Interviewer: The target is a DUF433 domain-containing protein from Bacteroidota, possibly just one domain of it: MENPFLHIVSDPEILSGKPCIAGTRISVGLIMEWLGTGGTVETIAAKHPLLNAELVMEAIRYAARFAKNEIIIEVQTAA

The starting binder is this nanobody: QVQLVETGGGLVQPGGSLRLSCTASGFNLAYYAMNWVRQAPGKGLEWLSLINPFSDKISYADSVKGRFTISRDNAKNTLYLQMNSLQPDDTAVYFCARQSGYDGEVNLEGLGHWGQGTQVTVSS

Modelled complex:
């Protein structure tokens, strides 16, 4: 798979290009903040009709690649 | 470029059924939440339904719940709306729209790219 983060999109008009779940203003960073402040994959997914556990886990995997080392990460740009 | 084209509208009698299709080009429909919206003559836009990218979370407006079913075929890059038990007040132009800016509420402001719409008329 050339891009393992199919649902992470950077759009300059959405949060100045921060990586977000496609079609949302919910950034990867915001998801990490929710997890760090008491949220779980399950509670976050249940609260948001556009999200499911797979999308929350995709955001986690995206963030984890930055934490491991600097790498080139391909995401979809908004059309 | 991103395009959405609705088809399948037409004239139907009360109690009848129609299936609308929305074919996407210029983006992969599988990666986005998709919506159906309608506009009745002389009225504003009414959000109808949303399906998330994995098709495992689906929402409907109360006005259509139980009668309409949203679905998608990602291999054909196509969104569907099955409409059953149609009544005259379902008469409208029906649009599909791609989710663009969801911020915690499902609403019209979060929708970006729209199709041109397809007319559905329910009348005897």

With each chain numbered sequentially, where do they meet?

Designer: Mostly on target loops. CDR1 lies against target L6, H7, A22, G23 and L50. CDR2 reaches target H7 and the stretch from A45 to L55, while CDR3 follows target G23 to I26 and H48 to L50. All structures and outcomes here come from comparing computed predictions, not from measurements.

Interviewer: Tell me whether Q99N affects binding.

Designer: It seems to: predicted binding improves, making this variant the parent, the design we build on. Both amides rest against target G23 and L50 from CDR3, so the contacts don't explain the gain.

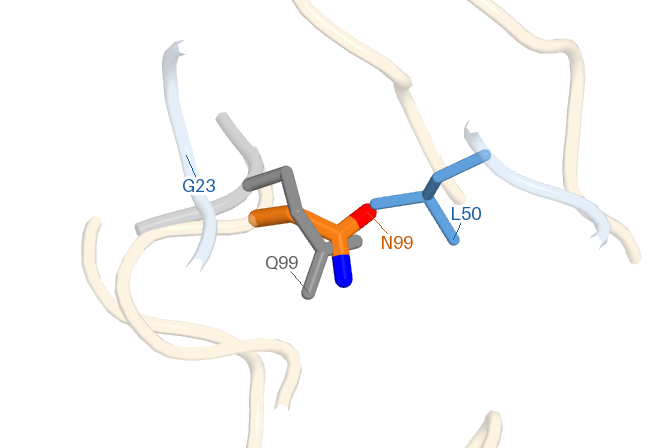
Q99N beside target G23 and L50, with the old side chain gray, the new orange and target residues blue. These views use one predicted model apiece and draw its polar contacts as dashes; the text follows the consensus of the predictions, so the two can differ.

Interviewer: Should K57R/N99Q/S100K bind worse than the parent?

Designer: Yes, far worse, with no reliable placement predicted. In the parent, K57 hydrogen-bonds to the backbone of target A45, H48 and L51, and S100 pairs backbones with target G23. Bulkier side chains may disturb either arrangement.

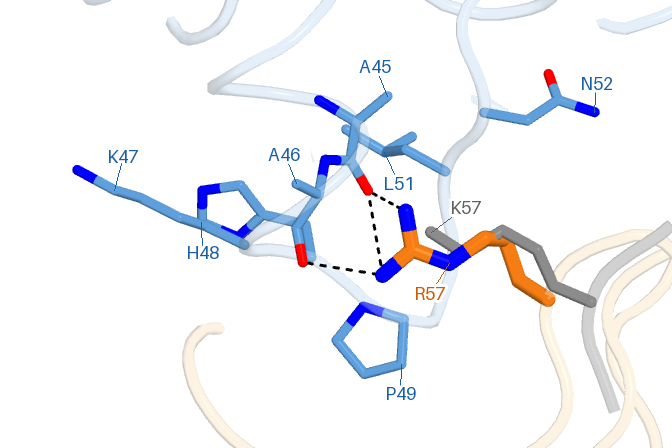
K57R near target A45, H48, P49 and L51.

Interviewer: If we swap in G101T/Y102M, does the binder hold on differently?

Designer: Yes, its predicted hold is far weaker, and its placement uncertain. Both parent residues pair backbones with target G23, and Y102 hydrogen-bonds to target H48. Methionine lacks the ring and hydroxyl, while threonine may crowd the loop.

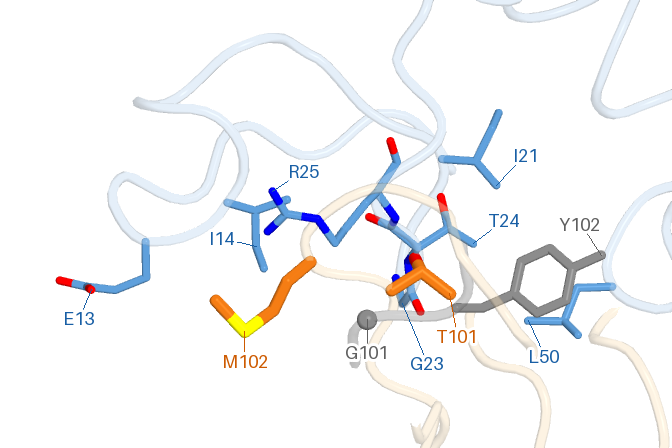
G101T/Y102M overlaid on the parent's pose, near target G23, T24, R25 and L50.

Interviewer: Does Y31A/G101D affect binding?

Designer: Predicted binding improves, and this becomes the parent. A31 keeps target L6 but gives up H7, which now bonds to the backbone of binder A30. D101 retains the backbone bond, touches target I14 and forms a salt bridge with target R25. That charge pairing plausibly helps, though either change could be responsible.

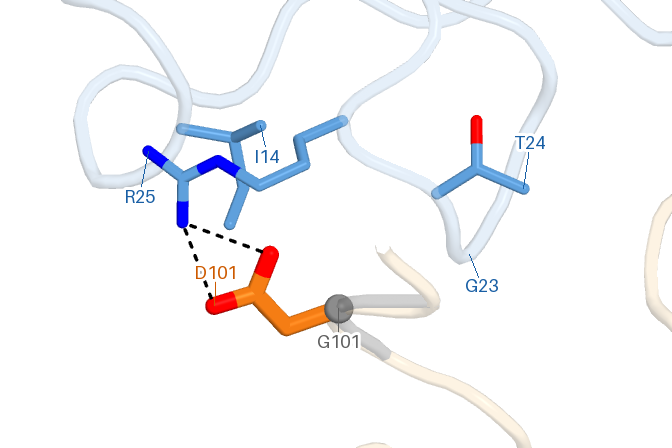
G101D among target I14, G23, T24 and R25.

Interviewer: Would you expect A33M/D101Q to bind worse?

Designer: Yes, far worse, with no convincing complex predicted. Glutamine removes the charge facing target R25, and methionine may be too large where A33 meets target L50.

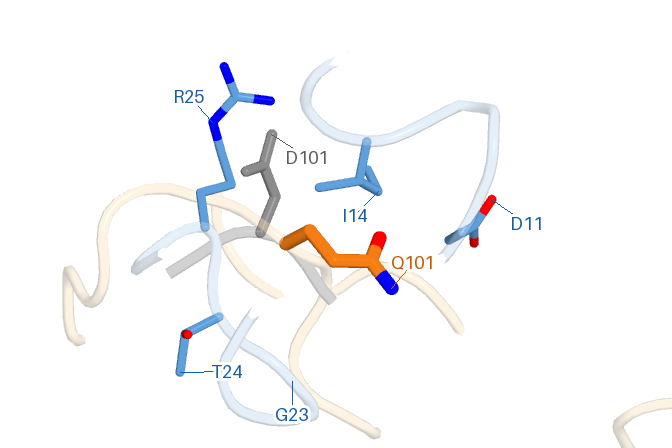
D101Q near target I14, G23 and R25.

Interviewer: Does N99Q/N107G alter the hold?

Designer: Yes, the modelled hold weakens. Q99 touches target L50 but not G23. Binder Y102 also loses target H48, and binder P53 loses target L55. Position 107 makes no lasting contact either way, so any effect there is probably indirect.

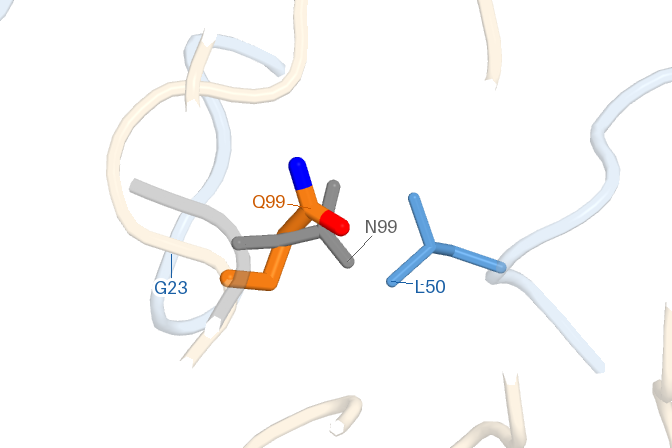
N99Q beside target G23 and L50.

Interviewer: Tell me whether K57Y/N99Q/D101G affects binding.

Designer: Predicted binding weakens greatly. Tyrosine still touches target P49 but loses lysine's bonds to the target backbone, while glycine gives up target I14 and the R25 salt bridge. Both losses could contribute.

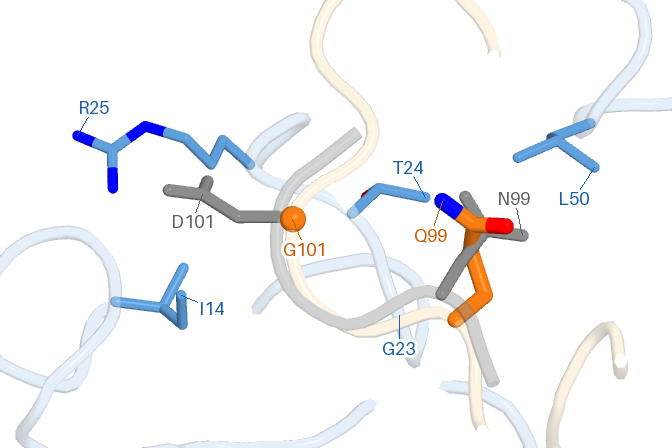
D101G and N99Q near target I14, G23, R25 and L50.

Interviewer: Should N99Q alone bind worse?

Designer: No, it is predicted to bind about the same, and the parent stays. Q99 keeps target L50 without G23, and binder Y102 picks up target P49. This suggests that N99Q/N107G suffers from the glycine, perhaps through a looser CDR3.

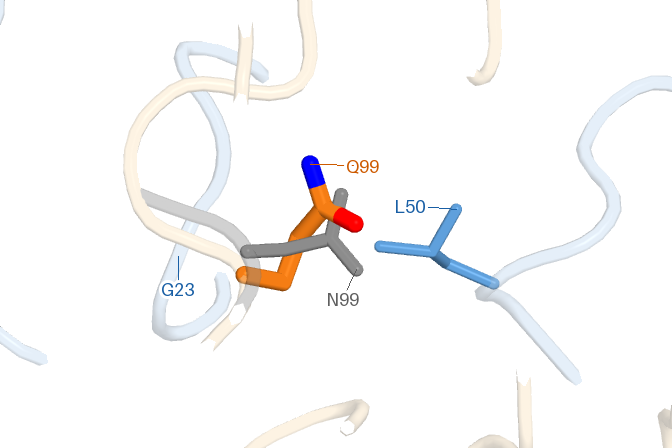
N99Q with target G23 and L50.

Interviewer: With N28Y/D101E, is the hold any different?

Designer: Yes, it is predicted to be far weaker, with no dependable pose. Binder N28 only grazes target L6, and tyrosine adds bulk there. Glutamate keeps the charge facing target R25 but reaches farther. Either might fit poorly.

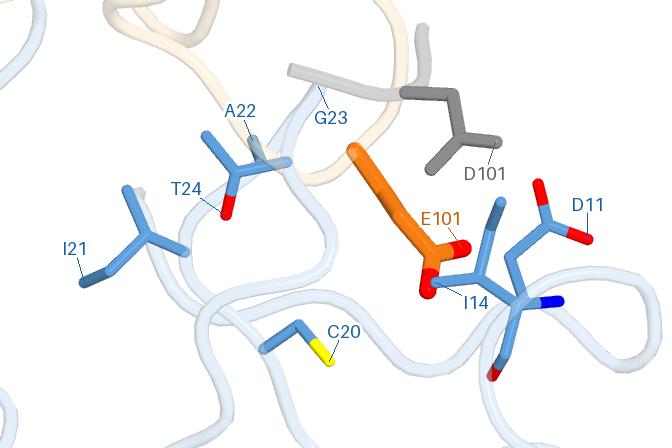
D101E overlaid on the parent's pose, near target I14, A22, G23 and T24.

Interviewer: Does D103E affect binding?

Designer: Predicted binding falls sharply, and the binder cannot be placed reliably. D103 lies against target R25. Glutamate adds just one methylene, so the position seems to need a short reach that charge alone cannot replace.

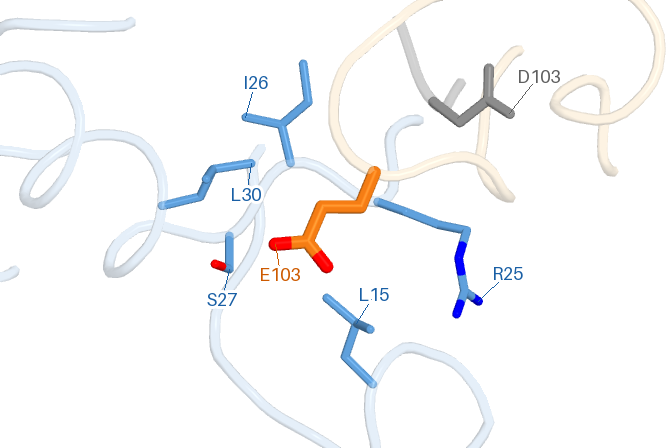
D103E near target L15, R25, I26 and S27.

Interviewer: Should A31V/Y32I/Y102I bind worse?

Designer: Yes, far worse in the prediction, which finds no clear pose. Branched side chains replace A31 against target L6, Y32 against target A22 and G23, and Y102 against target T24, I26, H48 and L50. Isoleucine may be a poor substitute for those flat rings, but no change is isolated.

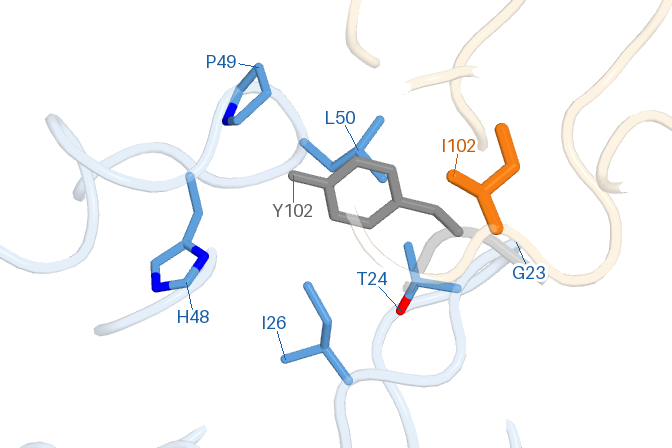
Y102I among target T24, I26, H48 and L50.

Interviewer: If we swap in Y32Q/N99D, does the grip differ?

Designer: Yes, the computed grip is much weaker and the pose uncertain. Glutamine removes the ring covering target A22 and G23, while aspartate brings charge beside the nonpolar target L50. Either could be costly.

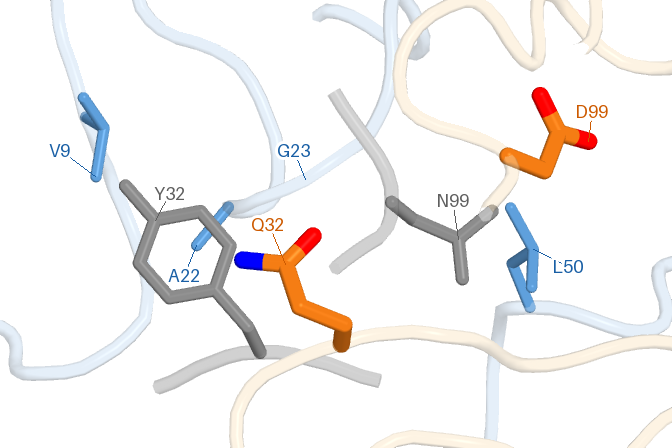
Y32Q/N99D near target V9, A22, G23 and L50.

Interviewer: Tell me whether F54Y/S55G/N99Q affects binding.

Designer: It seems to: predicted binding improves, and all three carry forward. Y54 meets the same target residues as phenylalanine: H7, N52, E54 and L55. Its hydroxyl may suit that partly polar patch, and G55, without steady contact, may ease the CDR2 turn. N99Q alone is neutral in the same parent, which points toward the CDR2 pair.

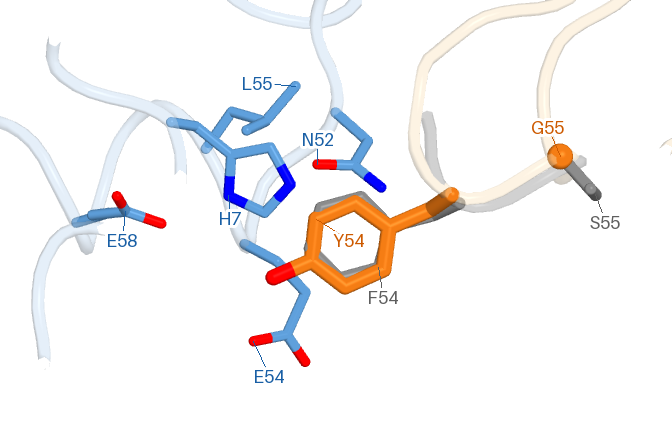
F54Y and S55G near target H7, N52, E54, L55 and E58.

Interviewer: Should Q99N/D101E bind worse than this parent?

Designer: Yes, it is expected to. N99 still touches target L50, and E101 keeps target I14, the G23 backbone bond and the R25 salt bridge. Binder Y102 loses target P49, but other contacts appear. The longer acid may shift the loop, though the contacts give no clear explanation.

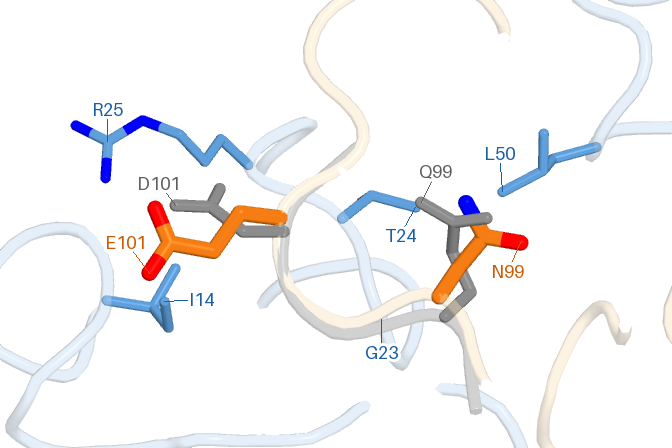
Q99N/D101E near target I14, G23, R25 and L50.

Interviewer: Does A31G/D101G hold on any differently?

Designer: Yes, the predicted hold drops steeply. G31 only brushes target L6, H7 and A22. G101 keeps its backbone bond but loses target I14 and R25, so the missing side chains probably cost both packing and charge pairing.

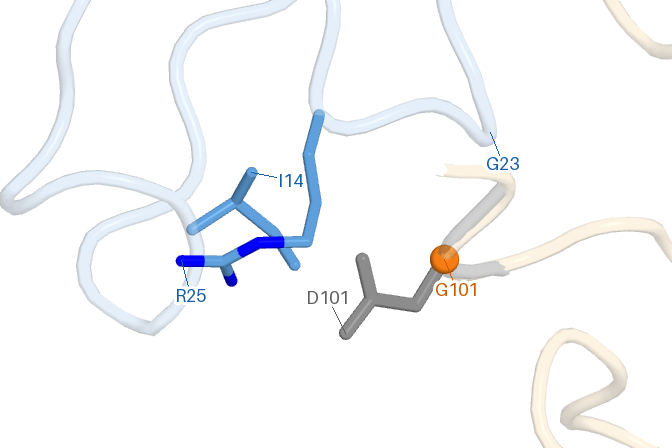
D101G beside target I14, G23 and R25.

Interviewer: Does Y54F/S100L affect binding?

Designer: Modelled binding weakens greatly. The ring at 54 loses its hydroxyl but keeps its neighbours, and leucine, like serine, only skims target I14, G23 and T24. The contacts don't explain this loss.

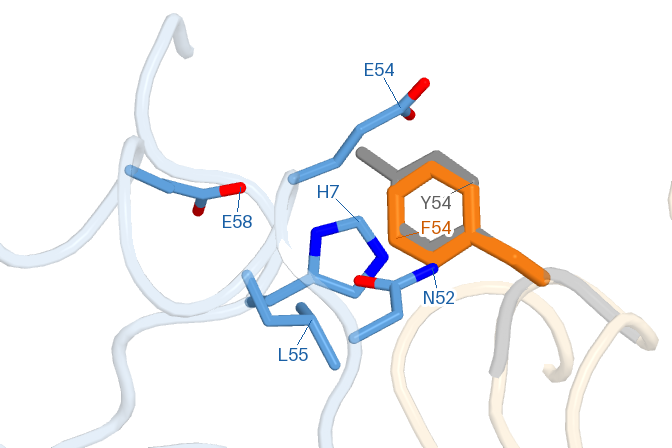
Y54F among target H7, N52, E54 and L55.

Interviewer: Should S59F bind worse?

Designer: Yes, it is predicted to. Phenylalanine in CDR2 presses against target P49, which serine hardly reaches, but binder Y102 loses target H48 and binder D103 loses target R25. The added bulk apparently displaces more useful contacts.

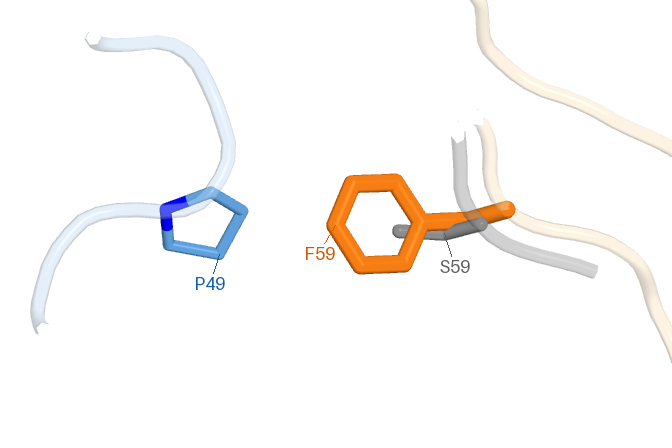
S59F beside target P49.

Interviewer: Which design comes out best overall?

Designer: The one carrying Y31A/F54Y/S55G/G101D, with a confidently modelled interface and far better predicted binding than the start: QVQLVETGGGLVQPGGSLRLSCTASGFNLAAYAMNWVRQAPGKGLEWLSLINPYGDKISYADSVKGRFTISRDNAKNTLYLQMNSLQPDDTAVYFCARQSDYDGEVNLEGLGHWGQGTQVTVSS

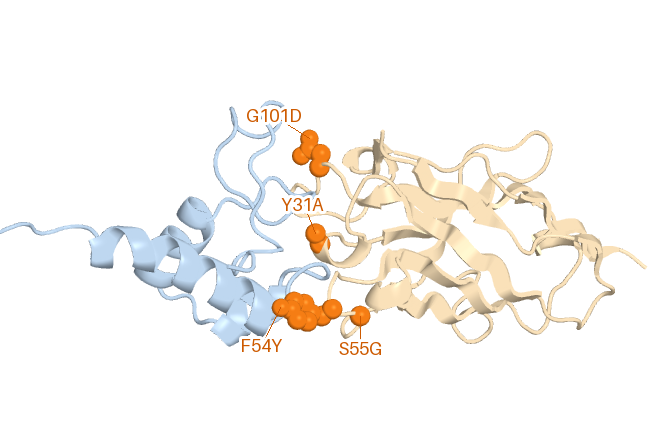
The final complex, with the target pale blue, the binder pale orange and side chains differing from the start as orange spheres.

Interviewer: What does this target want from a binder?

Designer: The predictions favor a CDR3 that pairs backbones with target G23 and R25, with short acids at 101 and 103 beside R25, and tyrosine at 102 reaching target H48. Either amide can serve at 99.

In CDR2, they favor lysine at 57 for bonding to the target backbone, and tyrosine at 54 together with glycine at 55. In CDR1, they favor alanines at 31 and 33 around an aromatic 32. Most of these preferences rest on combined changes.

They argue most directly against lengthening D103 or putting a large ring at 59. More tentatively, they disfavor bulk at 100, glycine at 107, and replacing K57, D101 or Y102.